# Supplementary Note: Sequence Variants of a Minibinder Against a YCII-Related Domain-Containing Protein

The target was a YCII-related domain-containing protein, and the binder was an 82-residue minibinder.

Target sequence: MATEQYFIIVPDLPSAPRLAVRPKHFAKISQESPTSLPRTLFGGAYLSSQPTPEATSTPEKWPFAGSSLVLELPAGSGEGAVKEWLKNDPYSTGGVWDWENARIFKFKAGVSNVKELSTGGAAAVATASGDGETEA

Starting binder sequence: SEEERIERRLRRLFRRLDELEEEEDPDPAEVRRVRRRLERTLRRQARLYGVRDNPLMIDFMYDPRGLAEFVEAVKELRRRRQ

Structure prediction before any mutation:
Amino acid sequence: MATEQYFIIVPDLPSAPRLAVRPKHFAKISQESPTSLPRTLFGGAYLSSQPTPEATSTPEKWPFAGSSLVLELPAGSGEGAVKEWLKNDPYSTGGVWDWENARIFKFKAGVSNVKELSTGGAAAVATASGDGETEA
Amino acid sequence: SEEERIERRLRRLFRRLDELEEEEDPDPAEVRRVRRRLERTLRRQARLYGVRDNPLMIDFMYDPRGLAEFVEAVKELRRRRQ
């Protein structure tokens, strides 16, 4: 099946309840089929700064600014399908994502070096789960 | 069933954690032990519902209640698909 990809950057709303909604967001991501479309190829939280080493154990203090992700959809789906898919995400319905300031780019993946972490570990914020280590 | 055994274990462990949190000066080693047992048991529960180990599971190792909310949300999503 022919497919197309989109790169999405969506800022958090002011005072977004990201940590409170995150369990539902991760649950939705964890139940997505890896072989059915639409699917998340890459995702993570973006930050306004890198956390200090001492902050790594206090995720509620991380400077979350929003989410970024790459979606794959059937060819011909268009940006409207991307918005529809993401507007149903718990981060949308739960008041985390600022859709007024979101950016959606048509995307062509060129390089990927993200590796799935072994059992008991994870690739840094680069997984489809998006908010991994930085959201705990 | 394994699911029922896991749920009984989680109830016992969360009750123990609640008791520790009500103490004025709980033994830190006991708190850590109960939290680690909760994390391992919740990871096992998540695997029953098809969730593979990944960064989400690692991120919850210090917050058993957040991980429990995650597992409950997974259960609800799977129920709706049936």

All structures and binding outcomes given here were computed by models; none was measured in an experiment.

## 1. I58A

According to the structural model, I58A increased binding to the target. Position 58 lies in helix 3 of the binder, and neither the original isoleucine nor the new alanine held a lasting contact with the target. The visible change was next door. The modelled pose shifted, and binder L56, which already lay against target F26, also reached target I29 and S30. The smaller alanine may have let helix 3 settle closer, though the contacts show only the result of the shift. I58A was carried forward into the working design.

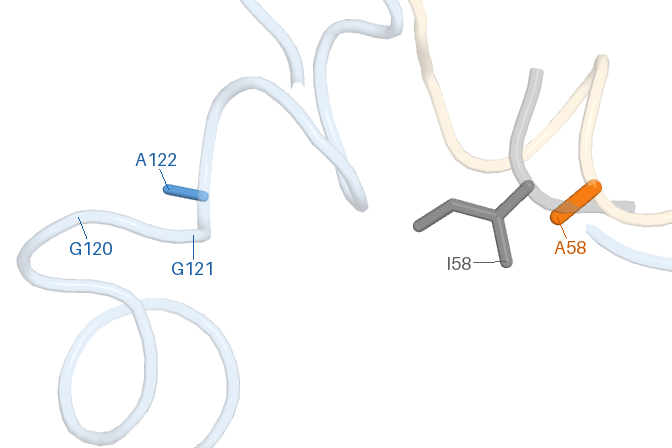
Close-up of I58A near target residues G120, G121 and A122; here and in the later close-ups, the old side chain is gray, the new one orange and the target's residues blue. These views use one predicted model apiece and draw its polar contacts as dashes; only those that persist from model to model count as bonds in the text.

## 2. D53L, D59Y, F60V and R81Q

Once D53L, D59Y, F60V and R81Q were introduced together, the binder became a much weaker binder by prediction. In the working design, loop residue D53 made no lasting contact. In helix 3, D59 touched target F26, and F60 lay against target P23 and F26. In helix 4, the side chain of R81 hydrogen-bonded to the backbone of target Q31. The model gave no dependable placement for the variant, so its new contacts could not be read. Valine is smaller than phenylalanine and lacks its aromatic ring, which may have cost contact at F60, but the four mutations were not separated. None was kept.

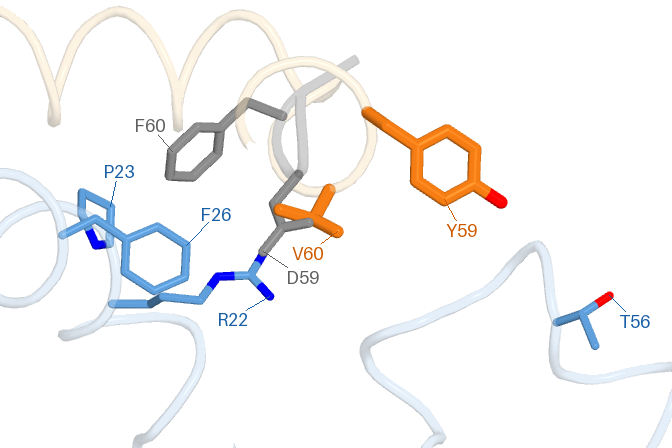
Close-up of F60V and D59Y near target residues R22, P23, F26 and T56, with the variant laid onto the earlier design's pose.

## 3. R52E, D53P, F60R and E69D

With R52E, D53P, F60R and E69D in place, the binder was predicted to underperform the working design. Loop positions 52 and 53 had no lasting target contact before or after. In helix 4, the shorter D69 still met target P23, as E69 had. The clearest local change was in helix 3, where F60 had covered target P23 and F26 and R60 held neither. The pose also moved, and binder L56 lost target I29 and S30 while P55 lost A124. Replacing an aromatic side chain with a charged one probably suited this nonpolar patch poorly, but the drop belongs to the whole set. The working design was unchanged.

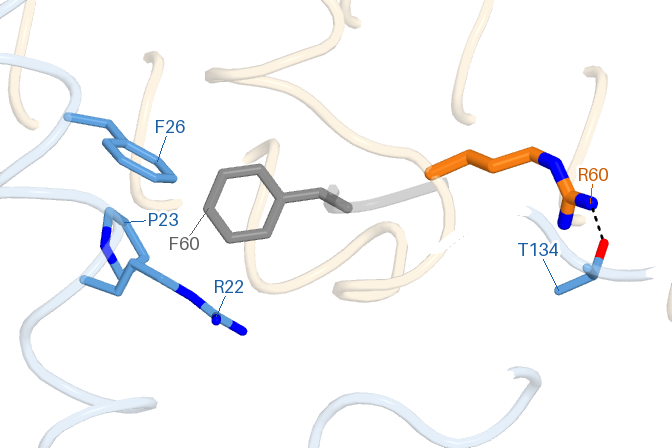
Close-up of F60R near target residues R22, P23, F26 and T134.

## 4. E69A

Grafting E69A onto the working design loosened its modelled grip on the target. Position 69 is in helix 4 of the binder, facing target P23. The small alanine still touched P23, so that contact alone could not account for the decline. The pose shifted, and binder P55, far from the mutation in sequence, lost its contact with target A124. The mutation also removed a negative charge, but the model showed no charged partner for E69 on the target, and the contacts leave the result largely unexplained. E69 was retained.

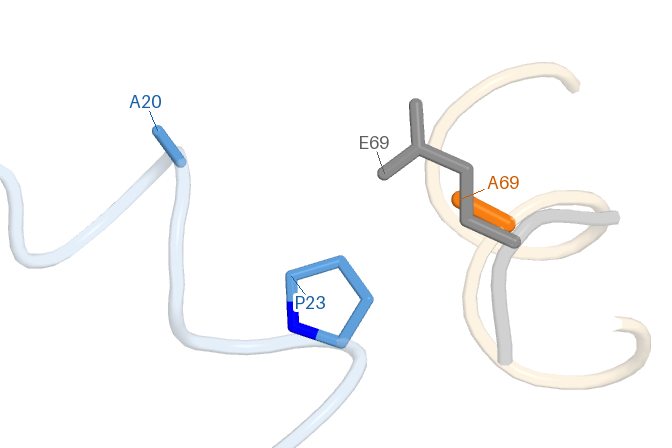
Close-up of E69A near target residues A20 and P23.

## 5. R52P

With R52P in place, predicted binding fell. Position 52 belongs to the loop before helix 3, and neither arginine nor proline kept a contact with the target there. The effects appeared elsewhere as the pose shifted: binder Y62 gained a contact with target S57, while P55 lost target A124. One contact was won and another lost, so the list does not explain why the balance was unfavorable. The working design kept R52.

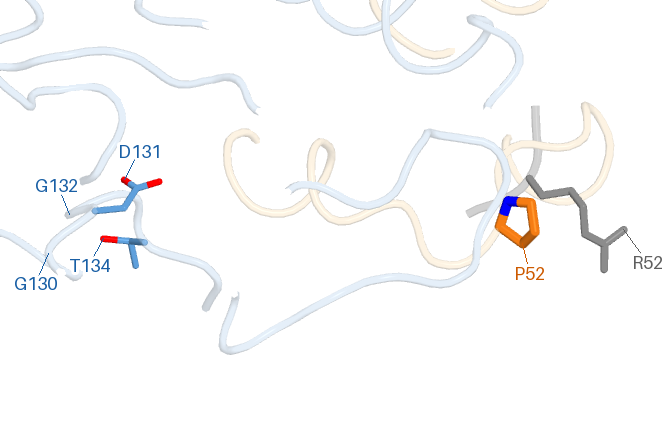
Close-up of R52P near target residues G130, D131, G132 and T134.

## 6. R81I

Consider R81I. Relative to the working design, the predicted affinity of this binder for the target was lowered. R81 sits near the end of helix 4, where its side chain hydrogen-bonded to the backbone of target Q31. I81 made no lasting contact with the target. The pose shifted as well, and binder P55 lost target A124. The likely reason is polarity: isoleucine's hydrocarbon side chain cannot form the hydrogen bond that arginine supplied. R81 stayed.

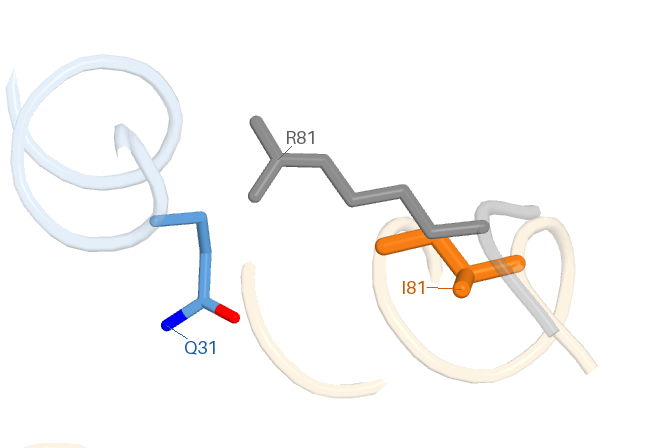
Close-up of R81I near target residue Q31.

## 7. R52A, E69R, F70M and R78S

According to the structural model, the combination of R52A, E69R, F70M and R78S sharply decreased binding to the target. Loop residue R52 had no lasting contact to lose, but the other three positions, all in helix 4, faced the target. E69 met P23. F70 covered P23, F26, A27 and S30. R78 both hydrogen-bonded to Q31 and lay against it. Serine is much shorter than arginine, and methionine lacks phenylalanine's ring, so contact may have been lost at both places. The variant's placement was too uncertain to confirm this, and the mutations cannot be ranked against one another. All four were dropped.

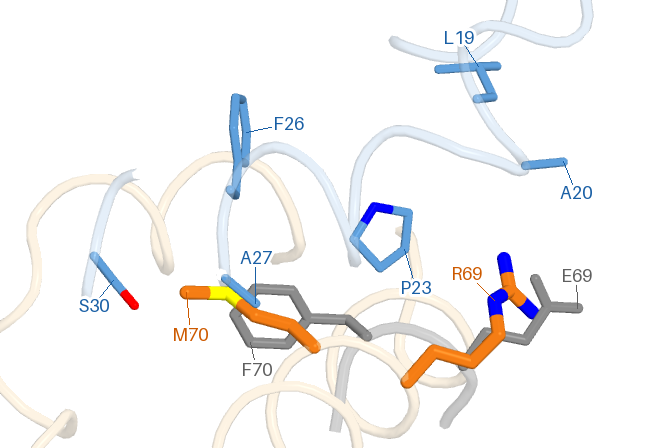
Close-up of F70M and E69R near target residues L19, A20, P23, F26, A27 and S30.

## 8. E69L

Once E69L was introduced, the binder became a much weaker binder in the model's estimate. This was again the helix 4 position beside target P23, now tested with a nonpolar side chain of moderate size. Leucine might have been expected to suit a proline neighbor, yet the model found no placement it could support with confidence. E69L and E69A both removed the negative charge, which may therefore matter here, although no contact with an oppositely charged target residue was seen. The working design kept E69.

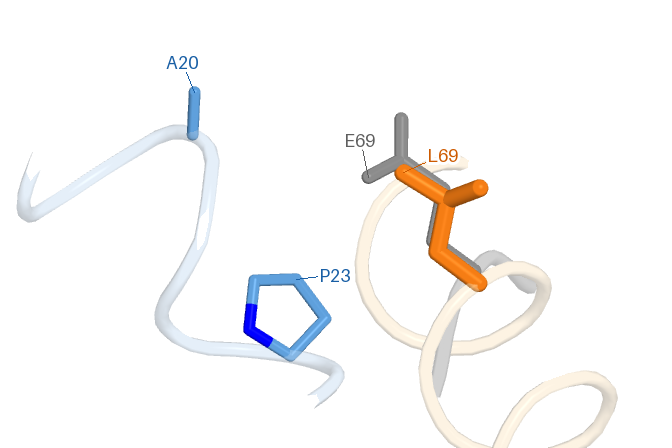
Close-up of E69L near target residues A20 and P23.

## 9. F70I

With F70I in place, the binder was predicted to underperform the working design. F70 lies in the middle of the binding face of helix 4, and its ring covered target P23, F26, A27 and S30. Isoleucine is also nonpolar, but it is smaller and not aromatic, so it probably could not cover the same surface. The variant's pose was not reliable enough to show which contacts remained. F70 was retained.

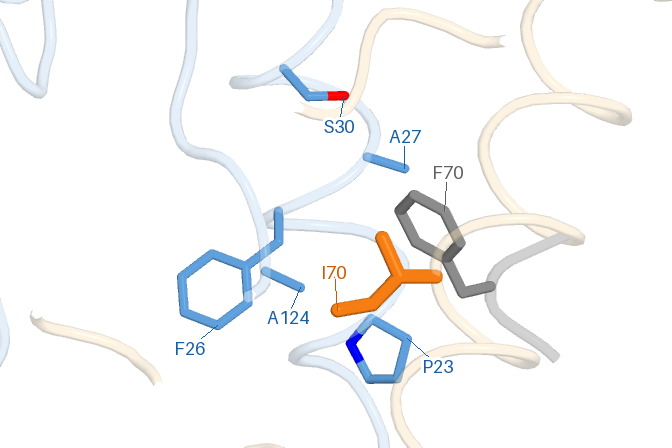
Close-up of F70I near target residues P23, F26, A27, S30 and A124.

## 10. R52G, L56I, G66M and L77E

Grafting R52G, L56I, G66M and L77E onto the working design greatly improved its predicted grip on the target. Loop position 52 remained without a lasting contact. In helix 3, I56 kept target F26 and S30, giving up I29 and gaining A122. In helix 4, M66 settled against target P23, where glycine had made only slight contact, and E77 met K28 and Q31 in place of L77's contacts with A27 and K28.

The pose shifted too. Binder D59 exchanged its contact with target F26 for a salt bridge with R22, F60 added R22, and Y62 gained E60, while F70 lost S30. E77 placed a negative charge near positively charged K28, a plausible benefit, but the four mutations were tested only as a set. All four joined I58A in the working design.

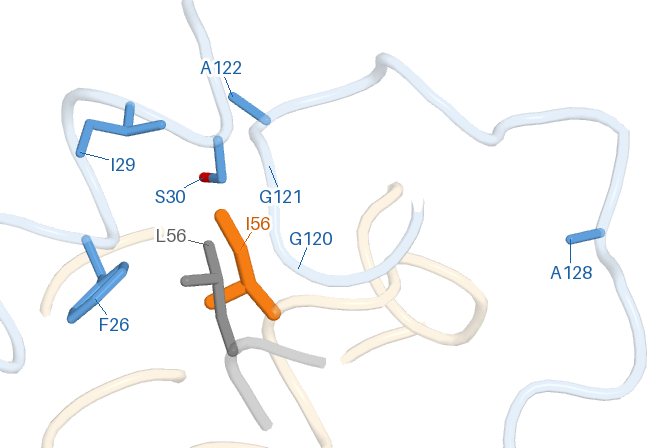
Close-up of L56I near target residues F26, I29, S30, G120, G121, A122 and A128.

## 11. V51A

With V51A in place, predicted binding fell steeply. V51 is a loop residue ahead of helix 3, and its contact with target S30 and Q31 was only light. The smaller A51 lost even that, and binder Y62 lost its contact with target E60. Reduced side-chain size fits the local loss, but such modest contacts do not fully explain so large a decline. V51 was kept.

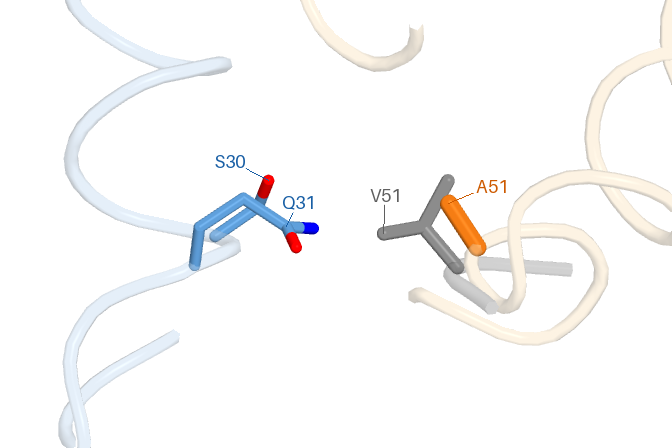
Close-up of V51A near target residues S30 and Q31.

## 12. P55T, D59P, D63H and R78H

Consider P55T, D59P, D63H and R78H together. Relative to the working design, the predicted affinity of this binder for the target was lowered by a wide margin. In helix 3, T55 exchanged faint contacts with target T119, G120 and G121 for one with E116. P59 lost both the salt bridge and the backbone hydrogen bond that D59 had made to target R22, and met F26 instead. In the loop, H63 removed a negative charge that had sat near target E60. In helix 4, H78 hydrogen-bonded to Q31.

As the pose shifted, binder V51 gained S30 and A73 gained P23, but Y62 lost E60 and M66 lost P23. Loss of the charge pairing with R22 is a reasonable suspect, not an isolated cause. None of the four was carried forward.

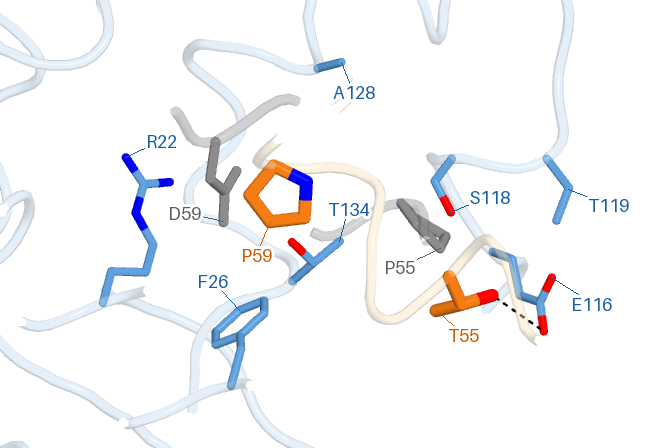
Close-up of D59P and P55T near target residues R22, F26, E116, S118, T119, A128 and T134.

## 13. P55E

According to the structural model, P55E decreased binding to the target. P55, in helix 3, had made only faint contact with target T119, G120 and G121. E55 reached more: it lay against K115 and L117 and formed a salt bridge with K115, a natural match of opposite charges. The predicted loss came despite this apparent gain, and the contacts do not say why. The working design kept P55.

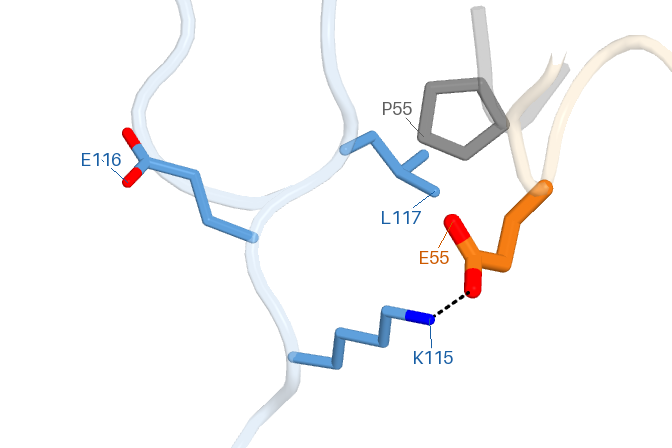
Close-up of P55E near target residues K115, E116 and L117, with the old binder laid onto the new pose.

## 14. D59E

Once D59E was introduced, the binder became a tighter binder by prediction. D59 in helix 3 had made a salt bridge with target R22, along with a hydrogen bond from its own backbone to the same residue. E59 preserved both and added contact with target F26, while the pose shifted. Glutamate keeps aspartate's negative charge on a longer side chain, which probably let it serve R22 and F26 together. D59E entered the working design, joining I58A, R52G, L56I, G66M and L77E.

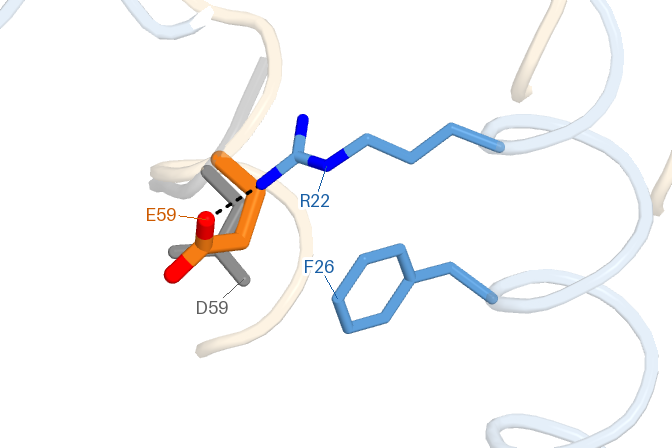
Close-up of D59E near target residues R22 and F26.

## 15. A73V

With A73V in place, the binder was predicted to underperform the working design by a wide margin. A73 is in helix 4, where its small side chain rested against target K24. Valine is only modestly larger, yet the model could no longer place the binder dependably. A likely reading is that this close approach had little room for added bulk, although the uncertain pose could not show a clash. A73 was retained.

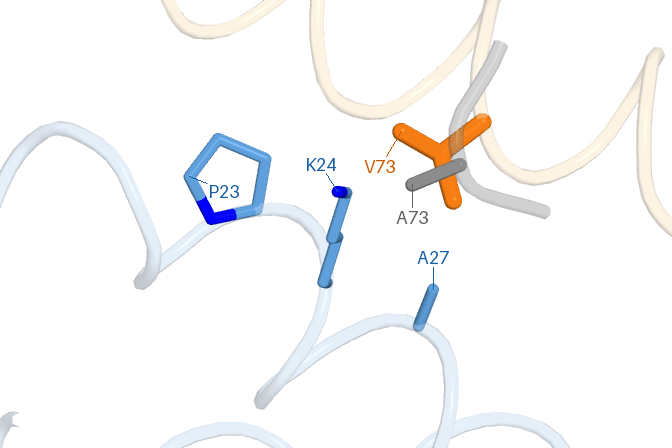
Close-up of A73V near target residues P23, K24 and A27.

## 16. P55Y

Grafting P55Y onto the working design badly loosened its modelled grip on the target. By this stage P55 had no lasting target contact, whereas Y55 lay against F26, I29 and S30. Other gains followed the shifted pose: the backbone of binder Y49 hydrogen-bonded to target Q31, R78 formed a hydrogen bond with Q31, and V51 met S30. Binder D63 also moved away from the like charge of target E60. Against these, I56 lost F26 and S30. The bulky tyrosine may have displaced I56 from its place, so new contacts did not amount to a better interface. P55 stayed.

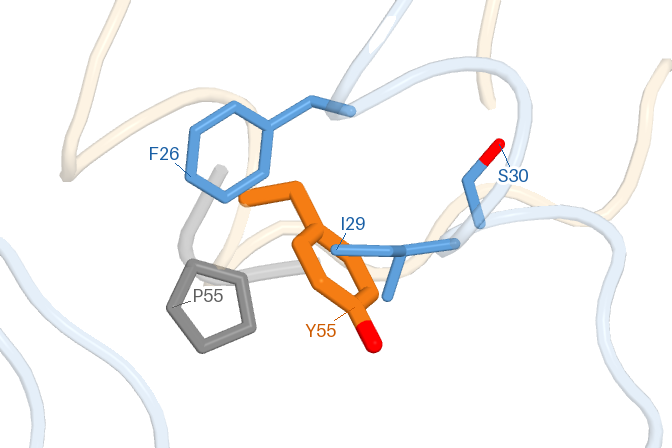
Close-up of P55Y near target residues F26, I29 and S30, with the old binder laid onto the new pose.

## 17. P55T, F60R, E77L and R78L

With P55T, F60R, E77L and R78L in place, predicted binding fell steeply. T55 in helix 3 made no lasting contact, as with proline. Nearby, F60 had covered target R22, P23 and F26, while R60 only grazed R22 and F26. In helix 4, L77 gave up Q31 for A27 and kept K28, and L78 still met Q31.

The pose shifted, giving F70 contact with S30 and V74 contact with Q31. However, I56 lost S30, and E59 lost both F26 and its backbone hydrogen bond to R22. R60 brought a positive charge toward positively charged R22, which was probably unhelpful, but the separate contributions remain unknown. The working design was unchanged.

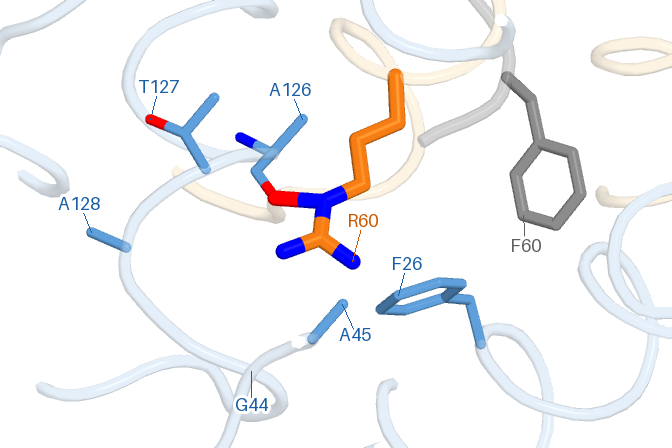
Close-up of F60R near target residues F26, G44, A45, A126, T127 and A128, with the old binder laid onto the new pose.

## 18. Y49W, Y62F, A73R and V74Y

Consider Y49W, Y62F, A73R and V74Y together. Relative to the working design, the predicted affinity of this binder for the target was far lower. Y49, in helix 2, had only brushed target Q31. Loop residue Y62 lay against P59 and E60, while A73 and V74 in helix 4 met K24 and A27. Three of the four mutations enlarged or lengthened a side chain, and A73R also brought a positive charge toward K24. Crowding and repulsion are plausible, but the model gave no trustworthy pose in which to check them, and the mutations were not tested singly. None was kept.

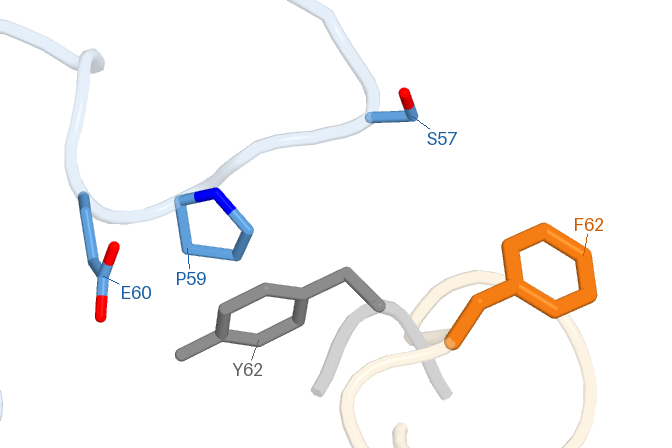
Close-up of Y62F near target residues S57, P59 and E60, with the variant laid onto the earlier design's pose.

## Final design

The best design by prediction was the one established with D59E. It carried I58A, R52G, L56I, G66M, L77E and D59E, and was predicted to bind far better than the starting design, with a confidently modelled interface.

Final binder sequence: SEEERIERRLRRLFRRLDELEEEEDPDPAEVRRVRRRLERTLRRQARLYGVGDNPIMAEFMYDPRMLAEFVEAVKEERRRRQ

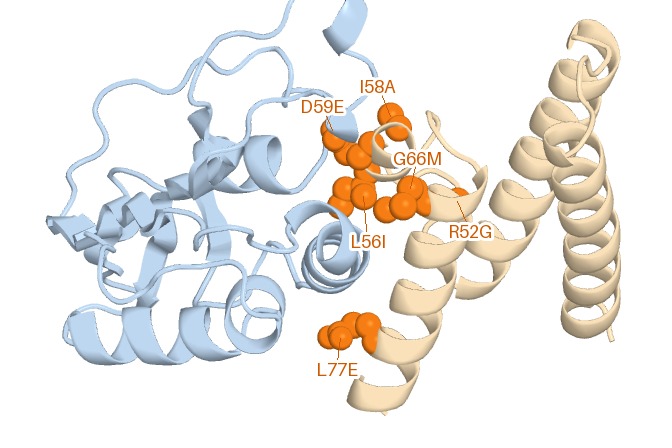
The whole final complex, with the target in pale blue, the binder in pale orange, and the side chains that differ from the start shown as orange spheres.

## What this target wants from a binder

The predictions favor a binder that lays helices 3 and 4 against the target's helical surface from R22 to Q31. At the center, binder positions 60 and 70 favor phenylalanine, which covers the patch around target P23, F26 and A27. F70I alone was predicted to be worse, and every set that replaced either phenylalanine also declined. Isoleucine at 56 and methionine at 66 add nonpolar contact, though their benefit was seen only within a group.

Charge matters at the edges. Position 59 favors glutamate, which pairs with target R22 and also reaches F26. Position 81 favors arginine, whose side chain hydrogen-bonds to the backbone of Q31. Arginine at 78 also meets Q31, but its replacements were tested only in groups. Glutamate at 77 suits the neighborhood of K28, with the same caution. Glutamate at 69 is favored over alanine or leucine for reasons the contacts do not reveal.

Size needs restraint at position 73, where alanine is favored beside K24, while valine is favored over alanine at 51. Proline is favored at 55: glutamate and tyrosine both gained contacts there, yet both were predicted to bind less well. The broader caution is to avoid trading away the central aromatic contacts or the pairing with R22, and not to judge a mutation by the number of new contacts it makes.